# Mutating a minibinder against a bacterial multidrug transporter

The target, a bacterial multidrug transporter: MPEKIITEKDWKLFRKMLPTWQERYMETLINDYEAILVSAADASDKFWKLEKRIRNDKKKSGVCVTEMSRSQMFANIMVLLDEKVITLDDLEGFSDSLRERIEFLHR

The starting binder: NKKEEDKKMVKYVLISEKGNEGEAEAPKSKSKRDAILLAQKFLEALRRTGEFSEEELIEAMFSLLKMLFEGKKSVEIKGEKYYLFEN

Every structure and every effect on binding described here comes from computation, not experiment.

## Ile36Met/Glu44Ile

Binder Ile36 packs against target Ala75, Met78 and Val79, while Glu44 hydrogen-bonds to target Gln72 beside the like-charged Glu67. What does Ile36Met/Glu44Ile do to the interaction?

It greatly loosens the predicted interaction, so the starting design remains the parent sequence. Met36 trades Ala75 for Asp82, and Ile44 cannot bond to Gln72. Lost hydrogen bonds, here and elsewhere, may outweigh the relief from charge repulsion.

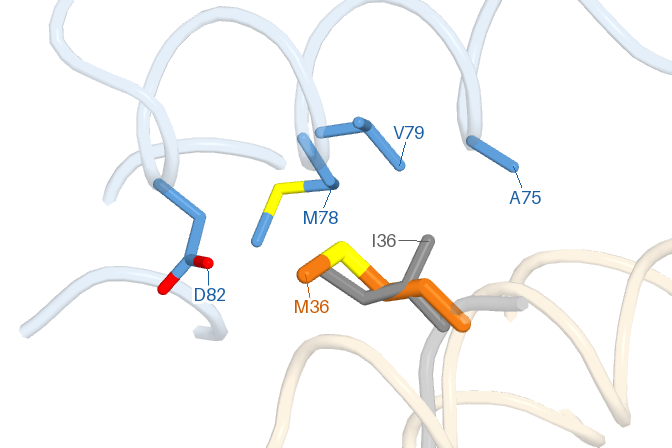
Ile36Met near Ala75, Met78, Val79 and Asp82, with the old side chain gray, the new one orange and target residues blue. Only one of the repeated predictions is pictured each time, with dashes for its possible hydrogen bonds; only those that persist from model to model count as bonds in the text.

## Phe62Ser/Phe69Leu

Binder Phe62 rests against target Ile5, Phe74, Arg101 and Leu105, and Phe69 against Met78 and Leu105. Does Phe62Ser/Phe69Leu hurt binding?

Yes, it hurts predicted binding and is dropped. Ser62 offers only a hydrogen bond to Arg101, and Leu69 misses Met78. Removing both rings probably leaves this hydrophobic surface poorly covered.

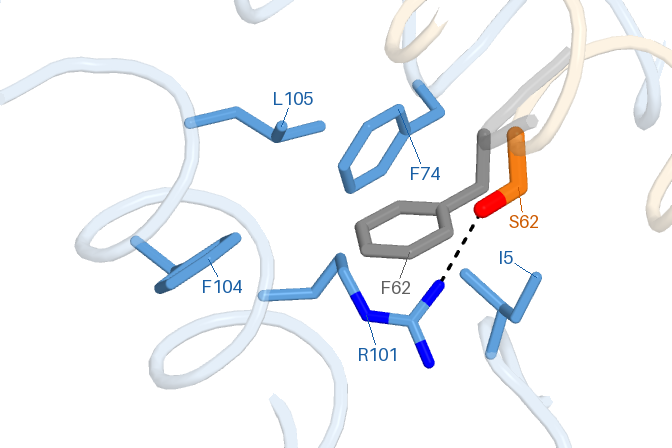
Phe62Ser near target Ile5, Phe74, Arg101 and Leu105.

## Gln40His/Leu57Gln

Binder Gln40 hydrogen-bonds to target Gln72 and Asn76 and touches Ala75; Leu57 grazes target Ser71. What's the verdict on Gln40His/Leu57Gln?

Very unfavourable, with much weaker predicted binding, so the parent stays. Gln57 gains a bond to Ser71, but His40 reaches only Gln72. A rigid ring may be unable to bridge partners as glutamine's flexible amide does.

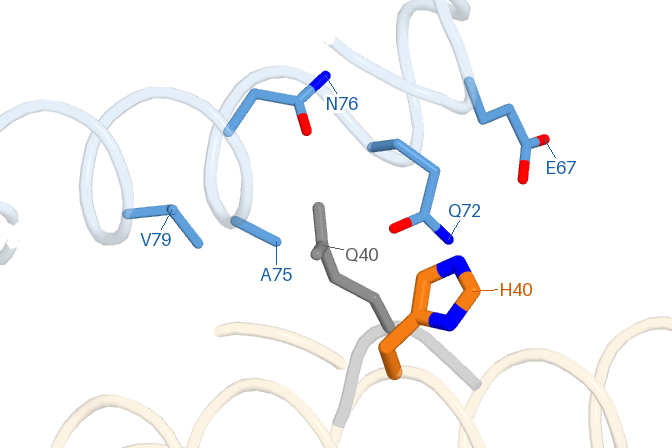
Gln40His near target Gln72, Ala75 and Asn76.

## Lys32Leu/Glu44Arg

Binder Lys32 hydrogen-bonds to the backbone of target His106, and Glu44 bonds to target Gln72 near Glu67. What does Lys32Leu/Glu44Arg do to affinity?

It lowers predicted affinity, and neither mutation is kept. Arg44 forms a salt bridge with Glu67 and Leu32 touches Asp82, but both original hydrogen bonds vanish. The new charge pair apparently does not cover the losses.

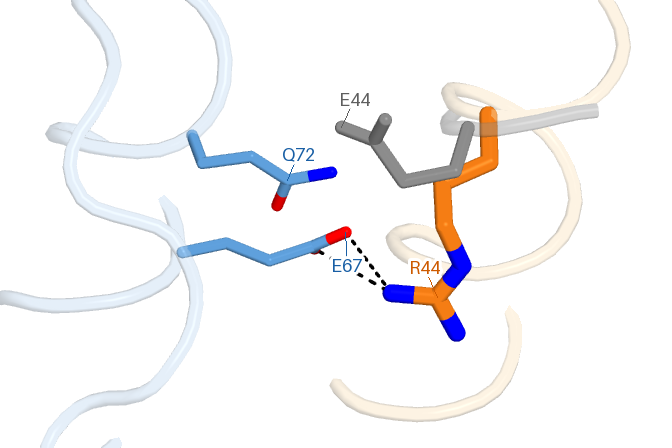
Glu44Arg beside target Glu67 and Gln72.

## Glu54Ala/Phe62Gln

Binder Glu54 hydrogen-bonds to the backbone of target Arg70 and Ser71, while Phe62 covers the target patch around Phe74. In the model, does Glu54Ala/Phe62Gln tighten or loosen the complex?

It loosens the modelled complex severely and is discarded. No reliable binding position emerges, so new contacts cannot be read. Losing a polar anchor and a hydrophobic one together is a plausible cause.

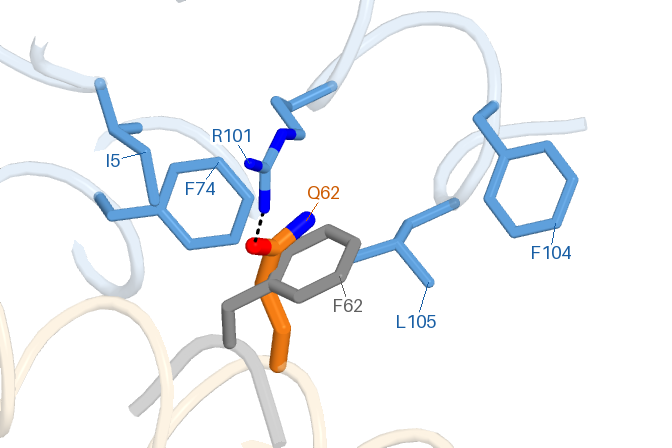
Phe62Gln with target Ile5, Phe74, Arg101 and Leu105.

## Met61Lys/Lys66Glu

Binder Met61 lies against target Gln72, Phe74 and Ala75, and Lys66 against Phe104. How does Met61Lys/Lys66Glu affect the interaction?

The predicted interaction becomes far looser, leaving the parent in place. The model cannot dock this mutant with confidence. Burying a charge at position 61 could be costly, though the reversal at 66 may also contribute.

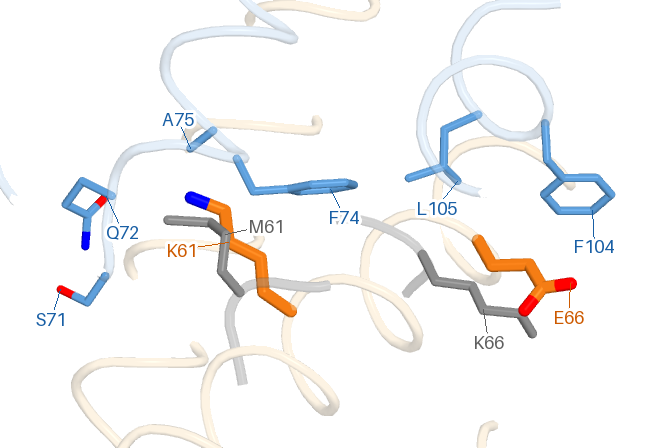
Met61Lys/Lys66Glu with target Gln72, Phe74, Ala75 and Phe104.

## Gln40Gly/Lys66Glu

Binder Gln40 links target Gln72 and Asn76, while Lys66 leans on target Phe104. Does Gln40Gly/Lys66Glu harm binding?

Yes, predicted binding suffers badly, and the mutant is set aside. Gly40 retains only its backbone bond to Gln72, and Glu66 just brushes Phe104 and Leu105. Glycine also tends to destabilize helices, which may add to the cost.

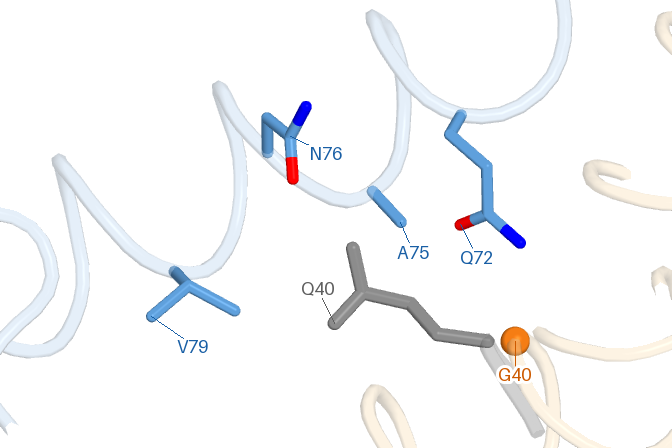
Gln40Gly near target Gln72, Ala75 and Asn76.

## Gln40Asn/Phe69Tyr

Binder Gln40 reaches target Gln72, Ala75 and Asn76, and Phe69 covers target Met78 and Leu105. How does Gln40Asn/Phe69Tyr fare?

Poorly: predicted binding is much weaker, and the parent stands. Asn40 bonds only to Gln72, and Tyr69 loses Met78. Asparagine keeps the amide but is one carbon shorter, suggesting that reach matters as well as chemistry.

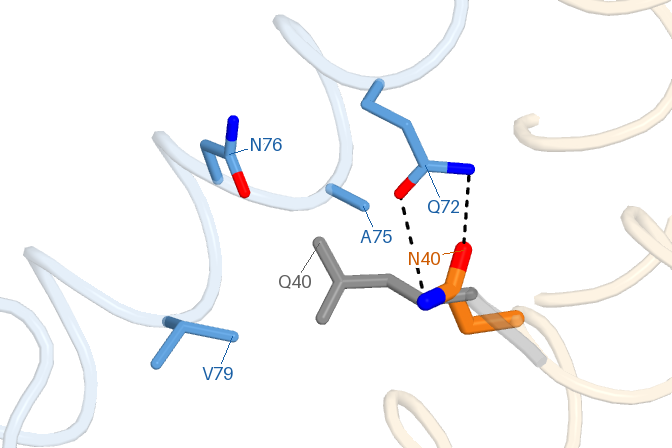
Gln40Asn near target Gln72, Ala75 and Asn76.

## Gln40Ser/Ile58Asn

Binder Gln40 bonds to target Gln72 and Asn76; Ile58 nestles among target Ile5, Ile6, Arg70 and Ser71. What happens to affinity with Gln40Ser/Ile58Asn?

Predicted affinity falls steeply, so neither mutation is retained. Ser40 holds Gln72 but not Asn76, and Asn58 touches only Ile6. A polar amide is probably a poor partner for the target's isoleucines.

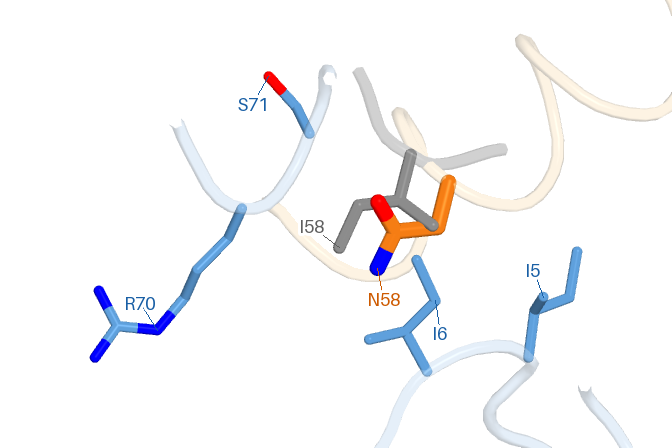
Ile58Asn among target Ile5, Ile6, Arg70 and Ser71.

## Glu21Lys/Glu59Asn

Binder Glu21 sits on a strand with no lasting target contact, and Glu59 packs against target Ile5. Does Glu21Lys/Glu59Asn tighten or loosen the modelled complex?

It tightens the modelled complex, and this mutant becomes the parent sequence. Lys21 also makes no lasting contact, Asn59 only grazes Ile5, and binder Leu65 picks up target Ala75. These contacts do not readily explain the gain.

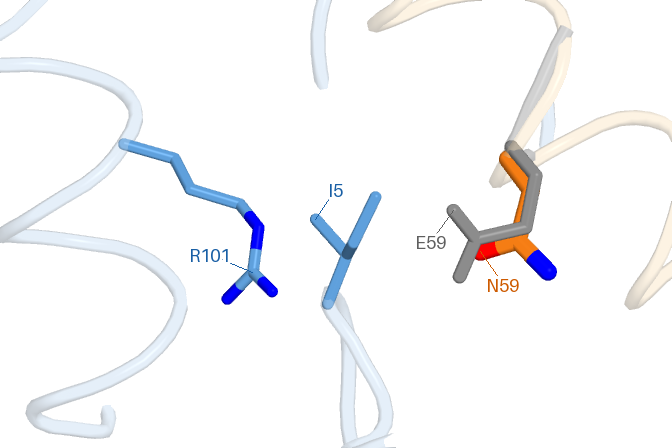
Glu59Asn near target Ile5 and Arg101.

## Arg33Val/Glu44Ile

In the new parent, binder Arg33 forms a salt bridge with target Glu83 and bonds to the backbone of Lys59; Glu44 bonds to target Gln72. What does Arg33Val/Glu44Ile do to the interaction?

It loosens the predicted interaction and is not adopted. Val33 merely packs against Asp82, and Ile44 hardly meets Glu67 or Gln72. These acidic and polar surfaces probably gain little from hydrocarbon side chains that cannot replace the lost bonds.

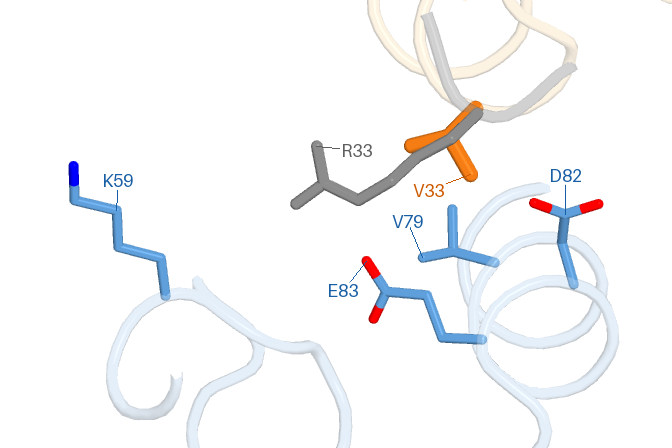
Arg33Val near target Lys59, Asp82 and Glu83.

## Ile58Val/Leu65Tyr

Binder Ile58 contacts target Ile5, Ile6, Arg70 and Ser71, while Leu65 contacts Phe74, Ala75 and Leu105. Does Ile58Val/Leu65Tyr hurt binding?

Yes, it hurts predicted binding greatly, and the parent is kept. The smaller Val58 loses Ile5. Tyr65 trades Ala75 for Met78, which binder Phe69 no longer touches, so the larger ring may crowd its neighbour.

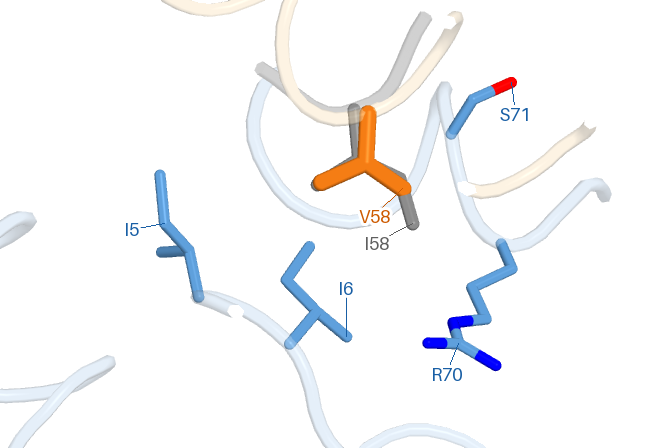
Ile58Val among target Ile5, Ile6, Arg70 and Ser71.

## Glu54Tyr/Glu55Trp

Binder Glu54 hydrogen-bonds to target Arg70 and Ser71, and Glu55 touches target Lys4. What's the verdict on Glu54Tyr/Glu55Trp?

Strongly unfavourable: predicted binding is far weaker, and the mutant is dropped. Trp55 packs against Lys4 and Thr7, but Tyr54 finds no stable partner. Glutamate's carboxylate probably suits the backbone NH groups at the start of this target helix better than a ring does.

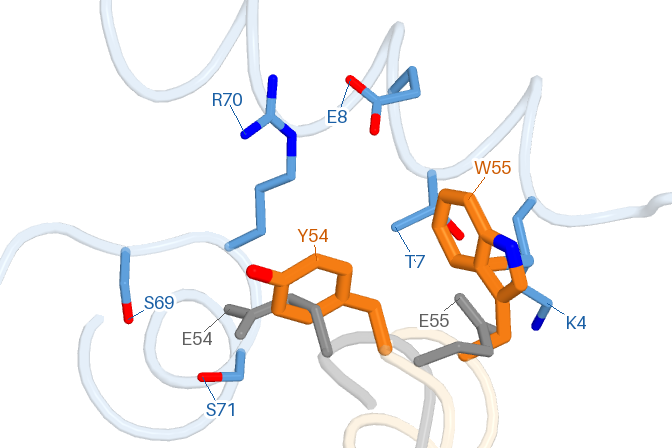
Glu54Tyr/Glu55Trp near target Lys4, Thr7, Arg70 and Ser71.

## Met61Gln/Phe62Tyr

Binder Met61 packs against target Gln72 and Ala75, and Phe62 against Ile5, Phe74, Arg101 and Leu105. What does Met61Gln/Phe62Tyr do to affinity?

It raises predicted affinity, making this mutant the parent sequence. Gln61 keeps Ala75 and adds a hydrogen bond to Gln72, while Tyr62 preserves the old ring's contacts. Adding an uncharged polar bond while keeping the aromatic packing may explain the gain, though neither mutation is tested alone.

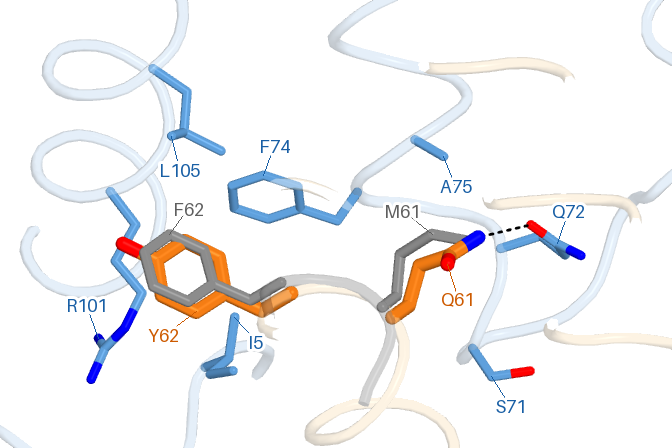
Met61Gln/Phe62Tyr with target Ile5, Gln72, Phe74, Ala75, Arg101 and Leu105.

## Gln40His/Leu65Val

Binder Gln40 still bridges target Gln72 and Asn76, and Leu65 now rests on target Phe74 and Ala75. In the model, does Gln40His/Leu65Val tighten or loosen the complex?

It loosens the modelled complex sharply and goes no further. His40 again misses Asn76 and Ala75, and Val65 touches only Phe74. Both side chains seem to lack the necessary reach.

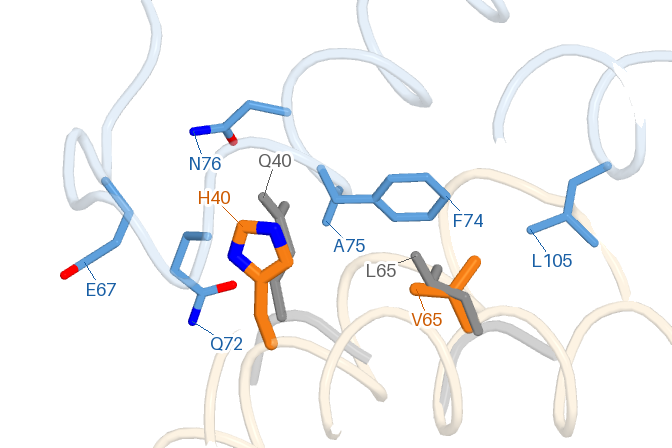
Gln40His/Leu65Val near target Gln72, Phe74, Ala75 and Asn76.

## Glu44Phe/Leu65Ile

Binder Glu44 bonds to target Gln72 near Glu67, while Leu65 packs against target Phe74 and Ala75. How does Glu44Phe/Leu65Ile affect the interaction?

The predicted interaction holds about level, so the parent stays. Phe44 spreads over Thr66, Glu67 and Gln72, and Ile65 adds Leu105 to the old contacts. Binder Arg47 leaves target Ser69 and Ser71 for a salt bridge with Glu67. Gains and losses appear to cancel.

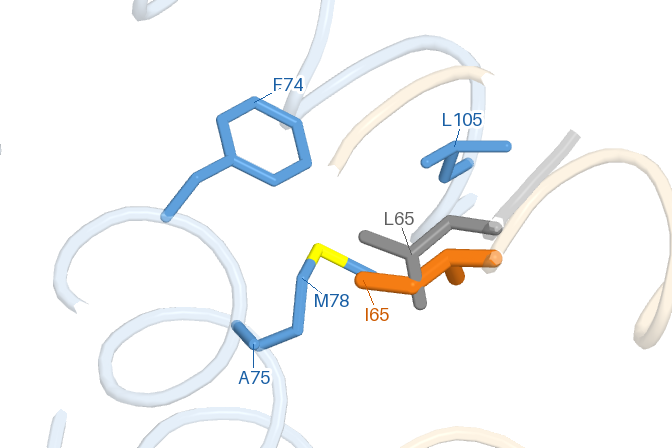
Leu65Ile near target Phe74, Ala75 and Leu105.

## Glu55Asp/Phe69Trp

Binder Glu55 now only skims target Lys4, and Phe69 sits on target Met78 and Leu105. Does Glu55Asp/Phe69Trp harm binding?

Yes, predicted binding is much weaker, and neither mutation is kept. Asp55 loses touch with the target, yet Trp69 keeps both partners and adds a bond to the Leu105 backbone. The contacts leave so large a drop unexplained.

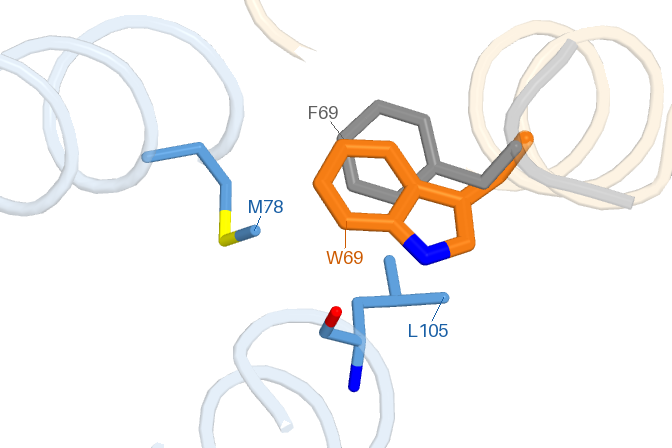
Phe69Trp beside target Met78 and Leu105.

## Ile36Leu/Phe69Leu

Binder Ile36 fits against target Ala75, Met78 and Val79, and Phe69 against Met78 and Leu105. How does Ile36Leu/Phe69Leu fare?

Badly, with far weaker predicted binding; the parent is unchanged. Leu36 shifts from Ala75 to Asp82, as methionine did, and Leu69 again misses Met78. Shape seems to matter here, beyond hydrophobicity alone.

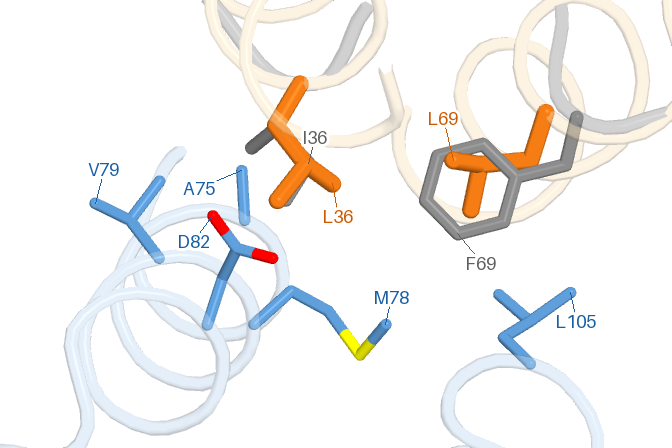
Ile36Leu/Phe69Leu with target Ala75, Met78, Val79, Asp82 and Leu105.

## Glu44Gln/Tyr62Lys

Binder Glu44 bonds to target Gln72, and Tyr62 covers target Ile5, Phe74, Arg101 and Leu105. What does Glu44Gln/Tyr62Lys do to affinity?

It lowers predicted affinity drastically and is discarded. The model finds no dependable arrangement for the complex. Lysine would put a positive charge on a hydrophobic patch beside Arg101, a likelier cause than the milder change at 44.

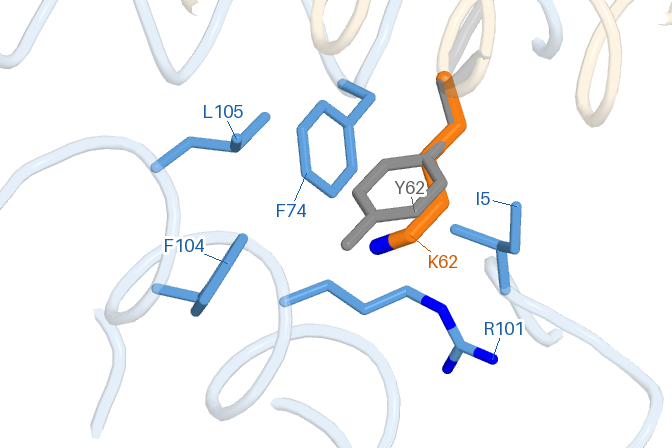
Tyr62Lys overlaid on the parent's pose, with target Ile5, Phe74, Arg101 and Leu105.

## What this target wants from a binder

The best design carries Glu21Lys/Glu59Asn/Met61Gln/Phe62Tyr and is predicted to bind better than the starting sequence, through a confidently modelled interface.

Its sequence: NKKEEDKKMVKYVLISEKGNKGEAEAPKSKSKRDAILLAQKFLEALRRTGEFSEEELINAQYSLLKMLFEGKKSVEIKGEKYYLFEN

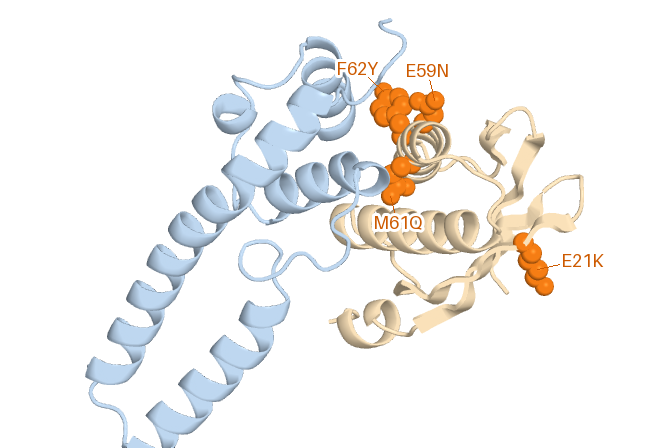
The final complex, with the target pale blue, the binder pale orange and the side chains that differ from the start as orange spheres.

Two binder helices carry the interface. Because mutations come in pairs, preferences at single positions are inferences.

For hydrophobic packing, the predictions favor isoleucine at binder 36 against target Ala75, Met78 and Val79, and at 58 against Ile5 and Ile6. Around target Phe74, Met78 and Leu105, they favor tyrosine or phenylalanine at binder 62, leucine or isoleucine at 65, and phenylalanine at 69.

For polar contacts, they favor binder Gln40 bridging target Gln72 and Asn76, an uncharged Gln61 bonding to Gln72, and Arg33 pairing with Glu83. Binder Glu54 and the unmutated Arg47 hold the target's Ser69 to Ser71 stretch. Glutamate remains at binder 44, although phenylalanine is tolerated alongside Ile65.

The predictions argue against replacing binder Gln40 or Glu54, removing the ring at 62, placing lysine at 61, or reshaping 36, 58 and 69. A new salt bridge or hydrogen bond is no guarantee of better predicted binding, especially when established contacts are lost with it.